The target is a DUF177 domain-containing protein from Thermincola.

Target sequence: MVIDISKVKRTPELRETFQLREQMEPITNGKDRIEFSEPVEITGKIENTGGKLIVLGNISARLRLTCSRCLEQYPHELATSFERAFRLTPEDASAEGSEEETEIISGEKLDLTDMIVESILLELPMKQVCSEECKGLCKKCGINLNKTACNCEDDDIDPRFEVLKNYFKS

Starting minibinder: NLVILLFFKFRKFMKEAYKLIRENPNISSAELHNLIEEEIEEFLESVKGLLSRKEFRYFEKKIRKRAFKELFEYYKELQ

A model of the two together, with the target as the first chain:
């Protein structure tokens, strides 16, 4: 996810808009996997303030998430934004501990990929369920209870114990 | 990418923080604020050595804002 900044970088007070639409690779960490079912769309602005580049972006993504209850994949639409400042000159690089720990731009292109990934990870819901009514998997046989009923669990349970079971579960 | 890994670690931290709030329903708003602050500082210290100074300040700013917002919103829903 890269934009050409050559003109904006060299022209103080210039503002430009940009638009990207690119397929992103899945975000993975061990068993955690976030897939993009469609190309990610970025619309934004970049501005040269004389000493910094200010980048604003709006992210629109359609994800494939895994339900934590039934393990089925489901779609999730996500919209978020980012703002980042970059220094244009090395003079500010020697100011360690400056309030803005901003990266210096040394090239003609700016890679937005890490900003996008970080913004997506921050916006993801903490509860990943396909539906609030998801029944999950059978504890004994692992079948998806949203699709199929099974009688594996508690086949011989006394109805009086069924009442107690529901009491403690709720 | 190390920053990505740390955002996954932050998500795990948040799950534990939600559990803590659920398990302490009578906690006051002031007590919760202090508890969240202590937990965030401990988490940040545990990852500080993994990041450059610049990366750490960026990460801290993002997660601190997110954590307080979400945990207090959750706390209010439980009241």
């Amino acid at each position: 996810m890269v934009i050409d900044i050559s003109k904006v970088k060299r022209t103080p007070e210039l503002r430009e808009t940009f638009q990207l639409r690119e397929q992103m690779e899945p975000i993975t960490n061990g068993k955690d996997r976030i897939e993009f079912s469609e190309p990610v769309e970025i619309t934004g602005k970049i501005e040269n303030t004389g000493g910094k580049l200010i980048v604003l972006g709006n992210i629109s993504a359609r994800l494939r998430l895994t339900c934590s209850r039934c393990l089925e994949q489901y779609p999730h639409e996500l919209a978020t934004s980012f703002e980042r400042a970059f220094r244009l000159t090395p003079e500010d690089a020697s100011a360690e501990g400056s309030e803005e720990e901003t990266e210096i731009i040394s090239g003609e292109k700016l890679d937005l990929t890490d900003m996008i990934v970080e913004s997506i990870l921050l916006e993801l819901p903490m509860k990943q369920v396909c539906s609030e009514e998801c029944k999950g998997l059978c504890k004994k046989c692992g079948i998806n209870l949203n699709k199929t009923a099974c009688n594996c669990e508690d086949d011989d349970i006394d109805p009086r114990f069924e009442v107690l079971k529901n009491y403690f579960k709720s | 990418n190390l920053v990505i890994l740390l955002f996954f670690k932050f998500r795990k931290f948040m799950k534990e923080a939600y559990k803590l709030i659920r398990e302490n329903p009578n906690i006051s708003s002031a007590e919760l604020h202090n508890l969240i602050e202590e937990e965030i500082e401990e988490f940040l210290e545990s990852v500080k050595g993994l990041l450059s100074r610049k990366e750490f300040r960026y990460f801290e700013k993002k997660i601190r804002k997110r954590a307080f917002k979400e945990l207090f919103e959750y706390y209010k829903e439980l009241q």

All structures and outcomes described here are computational predictions, and none was measured by experiment.

We began with Phe8His + Arg57Leu in the binder, and the calculation disfavored the pair. Phe8, on the first helix, had rested against the target's Ile27, Asn29, Asp32, Ile34 and Leu121, while Arg57, on the third, had formed a salt bridge with its Glu101. The variant could not be placed reliably. Histidine is more polar than phenylalanine and leucine carries no charge, so either swap could have been responsible.

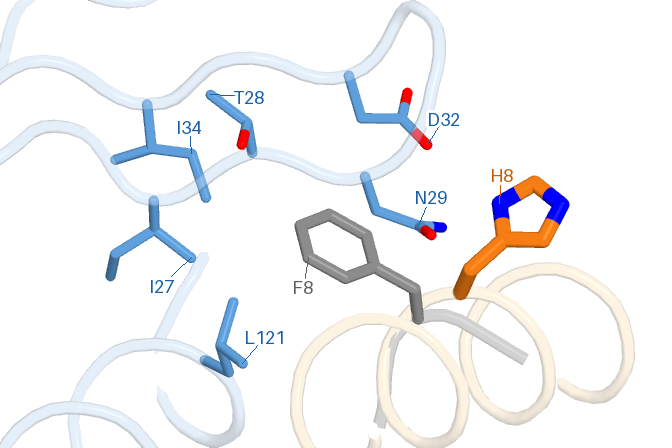
Phe8His laid onto the earlier pose near the target's Ile27, Asn29, Asp32, Ile34 and Leu121, with the old side chain gray, the new one orange and target residues blue. Only one of the repeated predictions is pictured each time, with dashes for its possible hydrogen bonds; the text counts only contacts that most of the models share.

The next step, Ile4Leu, was disfavored. Ile4 had fitted against the target's hydrophobic Ile27, Val117 and Leu121, and with leucine the pose became uncertain. The two side chains are the same size but branch at different carbons, which suggests that shape mattered here.

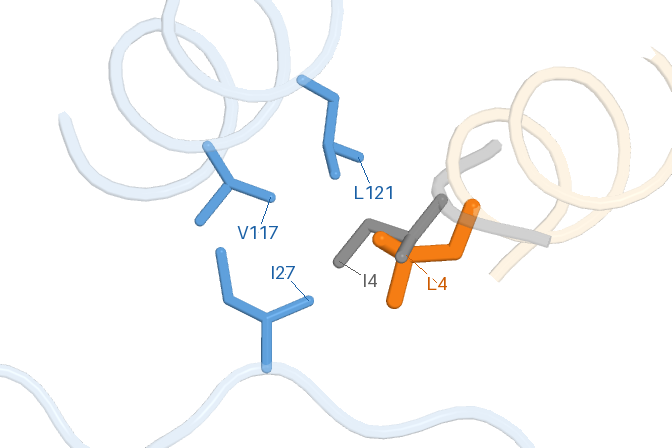
Ile4Leu with the target's Ile27, Val117 and Leu121.

With Arg11Lys, the calculation preferred the baseline, our best design so far. Arg11 had hydrogen-bonded to the target backbone at Leu124 and Pro125 while lying against Leu124 and Met126. The lysine variant gave no dependable pose. It kept the charge, so what it probably lacked was arginine's longer reach and broad, flat group of hydrogen-bond donors.

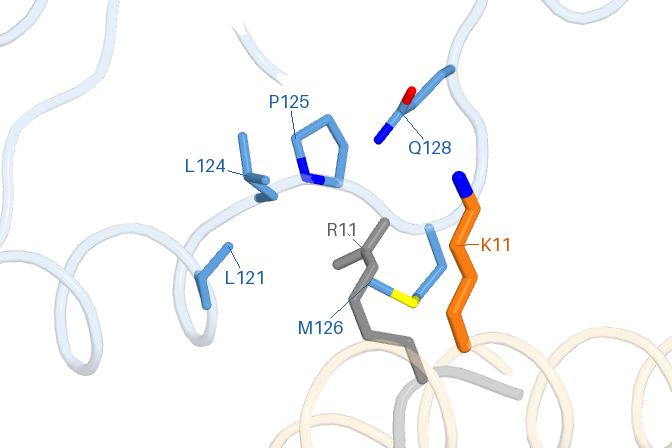
Arg11Lys with the target's Leu121, Leu124, Pro125, Met126 and Gln128.

Met14Asn + Arg66Ser was disfavored as well. The binder's Met14 had touched the target's Met126, and Arg66 had both leaned on the target's Leu122 and hydrogen-bonded to its backbone. No clear pose emerged. Short polar side chains would plausibly fall short at both sites, though their effects could not be separated.

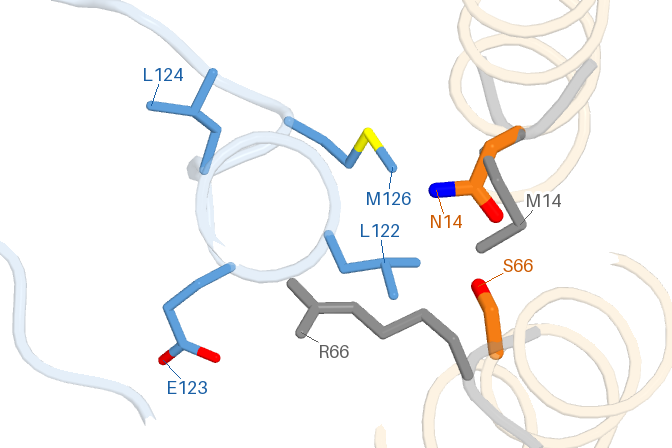
Arg66Ser and Met14Asn laid onto the earlier pose near the target's Leu122, Glu123, Leu124 and Met126.

Arg57Tyr left the calculation indifferent, and we kept the baseline. Tyrosine could not reproduce the salt bridge to the target's Glu101, which hinted that this bridge was dispensable. The variant's placement was uncertain, however, so it remained only a hint.

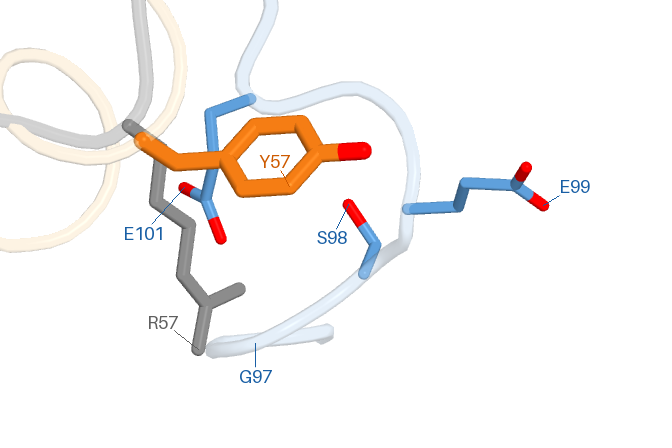
Arg57Tyr laid onto the earlier pose near the target's Gly97, Ser98, Glu99 and Glu101.

Then came Leu5Arg + Tyr58Arg, which was favored and became the baseline. Position 5 only grazed the target's Asn29, before and after. Tyr58 had lain against the target's Arg84 and Glu118, whereas Arg58 kept only the Arg84 contact, bringing like charges together. That hardly explained a gain. Elsewhere, the binder's Arg11 acquired a hydrogen bond to the backbone of the target's Met126, which may have helped, but neither swap could be credited alone.

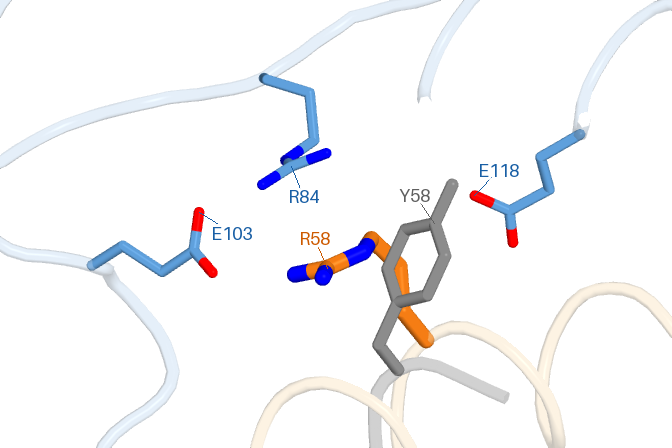
Tyr58Arg with the target's Arg84, Glu103 and Glu118.

Phe10Leu + Arg11Ile was strongly disfavored. Both original residues had touched the target's Met126, and Arg11 had hydrogen-bonded to the backbone there and at Pro125. The variant had no trustworthy pose. An isoleucine side chain cannot donate hydrogen bonds, a likely cost given the lysine result, although the smaller residue at position 10 may have contributed.

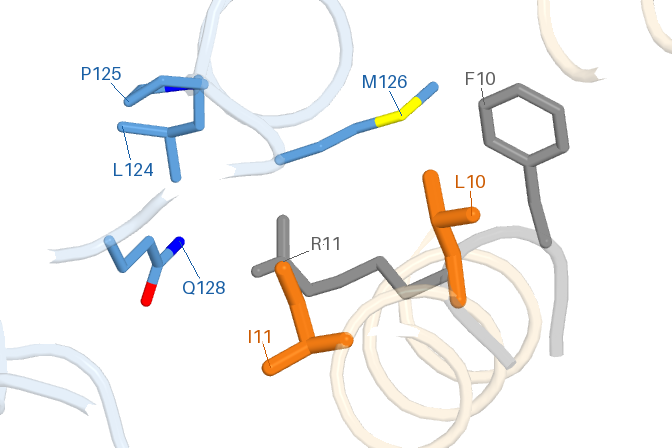
Arg11Ile and Phe10Leu with the target's Leu124, Pro125, Met126 and Gln128.

The calculation also came down heavily against Phe8Leu + Arg53Ala. In this baseline, Phe8 lay against the target's Asn29 and Asp32, while Arg53 had no lasting contact with the target. The variant's pose was unresolved. Suspicion fell on the shorter, branched leucine, but an indirect effect of losing Arg53 could not be excluded.

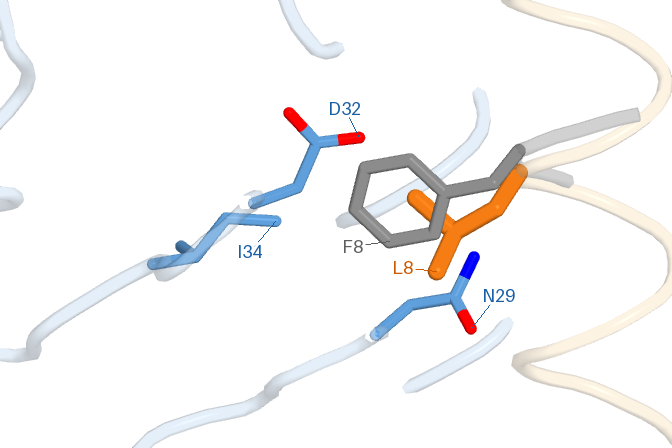
Phe8Leu with the target's Asn29, Asp32 and Ile34.

Phe8Met was favored, and we carried it forward. Where phenylalanine had touched the target's Asn29 and Asp32, methionine touched Asn29 and Leu121. Its flexible, unbranched chain may have reached that hydrophobic surface more easily. Other contacts shifted too: the binder's Val3 met the target's Asp114, Phe7 met Glu118, and Phe10 moved from Met126 to Leu122. Meanwhile, the binder's Arg11 gave up its hydrogen bond to Met126, and Lys54 stopped lying against Glu101.

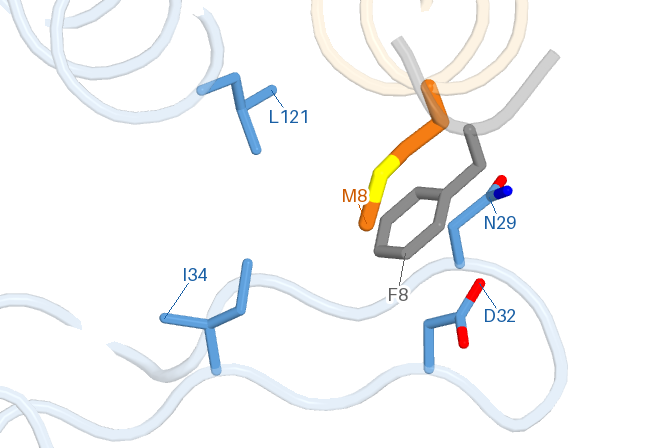
Phe8Met with the target's Asn29, Asp32, Ile34 and Leu121.

Ile4Thr was neither favored nor disfavored, so the baseline stood. Threonine kept isoleucine's contact with the target's Ile27, and the binder's Val3 gained one with the target's Val117. Threonine, like isoleucine and unlike leucine, branches right next to the backbone, so that shape may have counted for more than hydrophobicity.

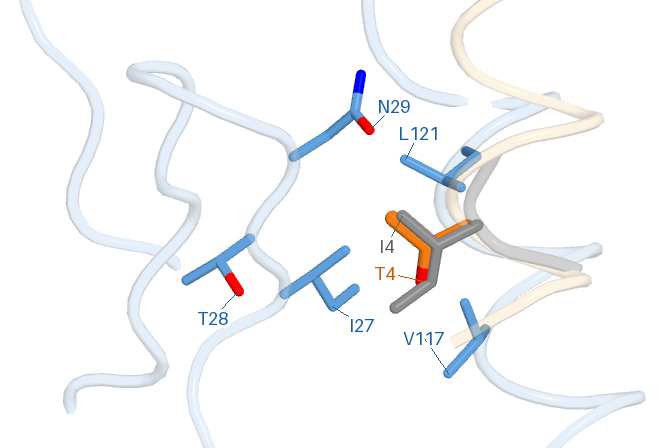
Ile4Thr with the target's Ile27, Thr28, Asn29, Val117 and Leu121.

For Lys12Tyr, the calculation was sharply unfavorable. Neither residue made steady contact with the target, yet the binder's Met8 lost the target's Leu121 and its Lys15 lost the target's Met126. The effect seemed indirect, perhaps a shift in how the first helix sat, and the contacts did not reveal its cause.

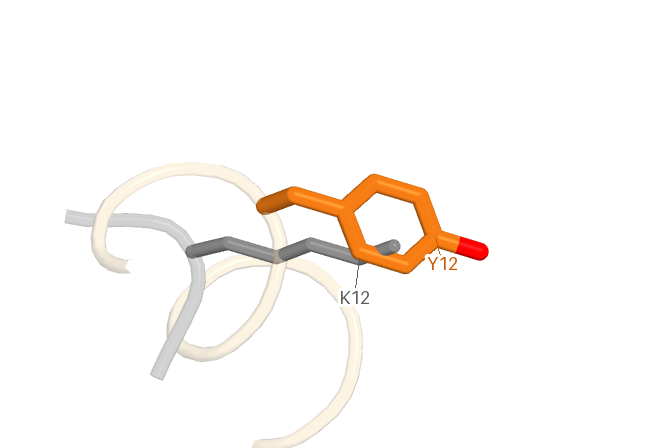
Lys12Tyr, with no target residue close enough to be drawn.

Tyr74Glu, on the third helix, was strongly disfavored. Tyrosine had made no steady target contact, and glutamate formed a salt bridge with the target's Lys127. The binder's Phe10 also regained Met126, and its Arg66 hydrogen-bonded to the backbone of Leu124. But Val3, Met8 and Phe10 lost their respective contacts with the target's Asp114, Leu121 and Leu122. The new polar interactions apparently did not repay that lost packing.

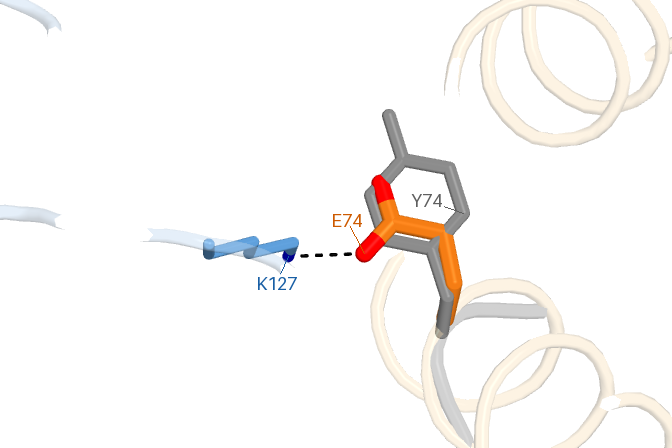
Tyr74Glu with the target's Lys127, the old binder laid onto the new pose.

The calculation favored Ile4Thr + Tyr18Met + Lys54Ser + Arg57Lys, giving us a new baseline. Thr4 stayed on the target's Ile27, and Met18 took over tyrosine's contact with its Met126. Lys54 had sat near the target's positive Arg87; serine removed that like-charge pairing, settled against the target's Glu101 and made a backbone hydrogen bond with it. Salt bridges were lost from binder position 57 to Glu100 and from the binder's Lys61 to Glu101. Since Ile4Thr alone had been neutral, the gain probably involved the other swaps, with relief of repulsion at position 54 one candidate.

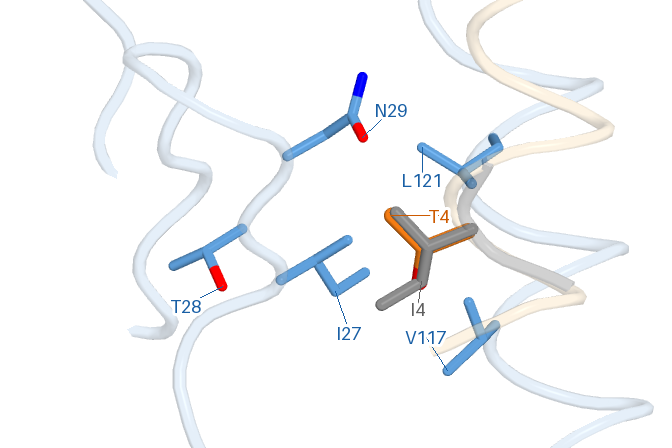
Ile4Thr with the target's Ile27, Thr28, Asn29, Val117 and Leu121.

Lys62Leu + Glu70Val was favored and was kept. Lys62 had lain against the target's Glu118 and Leu122, forming a salt bridge with the former, while leucine only brushed them. At position 70, a faint contact with the target's Leu122 gave way to an equally faint one with Met126. Removing charges beside hydrophobic residues might have helped, but the contacts themselves did not account for the improvement.

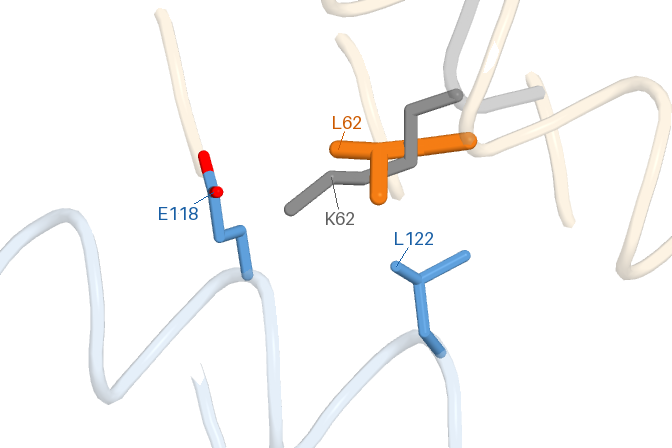
Lys62Leu with the target's Glu118 and Leu122.

Arg11Tyr was disfavored by a wide margin. Arginine had been hydrogen-bonding to the target backbone at Leu121, Leu124 and Pro125. Tyrosine kept the Pro125 bond and the contact with Met126, and added a hydrogen bond to the target's Gln128, but it let go of Leu121 and Leu124. The binder's Lys15 also slipped off Met126. A lone hydroxyl apparently could not replace arginine's spread of donors.

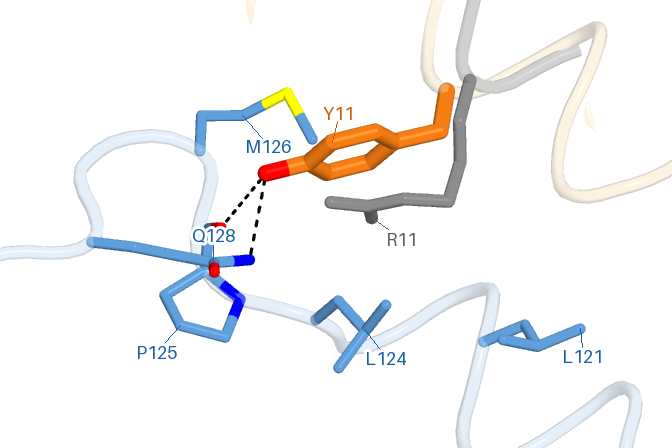
Arg11Tyr with the target's Leu121, Leu124, Pro125, Met126 and Gln128.

Thr4Ile + Met14Arg + Ser29Arg + Ser54Arg was disfavored. Binder positions 4 and 14 still touched the target's Ile27 and Met126, and position 29, on the second helix, still made no steady contact. Arg54 lay against the target's Glu100 and Glu101 but brought positive charge back near its Arg87. The binder's Val3 and Leu62 gained contacts with Val117 and Glu118, while Arg11 lost its hydrogen bond to Leu121 and its contact with Met126. Repulsion and a loosened Arg11 were both plausible causes, and no single swap could be blamed.

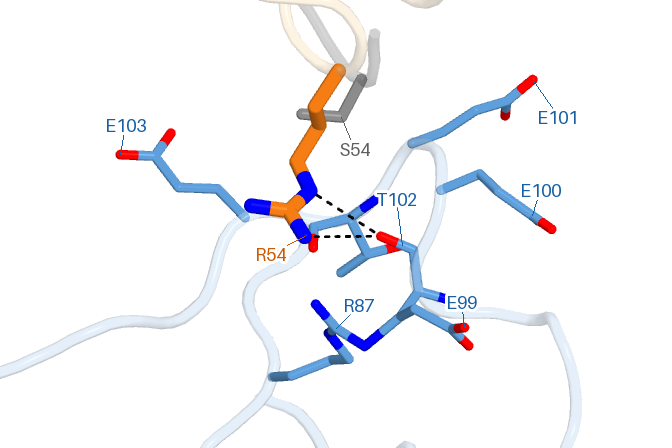
Ser54Arg with the target's Arg87, Glu99, Glu100, Glu101, Thr102 and Glu103.

The best design therefore carried Ile4Thr + Leu5Arg + Phe8Met + Tyr18Met + Lys54Ser + Arg57Lys + Tyr58Arg + Lys62Leu + Glu70Val. The calculation favored it strongly over the start and modelled its interface with confidence.

Final minibinder: NLVTRLFMKFRKFMKEAMKLIRENPNISSAELHNLIEEEIEEFLESVKGLLSRSEFKRFEKLIRKRAFKVLFEYYKELQ

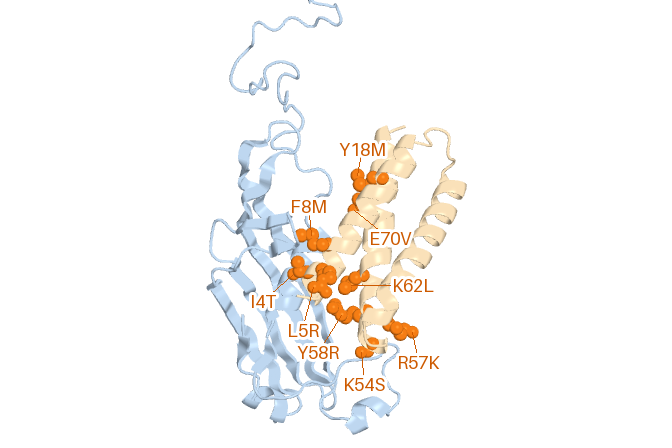
The whole final complex, with the target pale blue, the binder pale orange and the side chains that differ from the start as orange spheres.

So what did this target want? Above all, the predictions favored arginine at binder position 11, hydrogen-bonding to the target backbone at Leu121, Leu124 and Pro125. Around it they favored hydrophobic side chains on the first helix: Phe7 and Phe10 against the target's Leu122, a flexible Met8 reaching Leu121, and Met14 and Met18 against Met126. Position 4, facing the target's Ile27, accepted isoleucine or threonine. On the third helix, the best model had Arg66 holding the backbone of the target's Leu122, Arg58 forming a salt bridge with Glu118 and a small, neutral Ser54 beside Glu101, though none of these was tested alone.

The predictions argued against replacing Arg11, even with lysine, against leucine at position 4 and, more tentatively, against positive charge at position 54 near the target's Arg87. They also disfavored tyrosine at 12 and glutamate at 74, swaps at positions with no steady target contact beforehand that both cost Met8 its hold on Leu121. Salt bridges were a poor guide, since favored designs shed some and a strongly disfavored one gained one. What the predictions favored was keeping the first helix packed against the target, with Arg11 anchored to its backbone.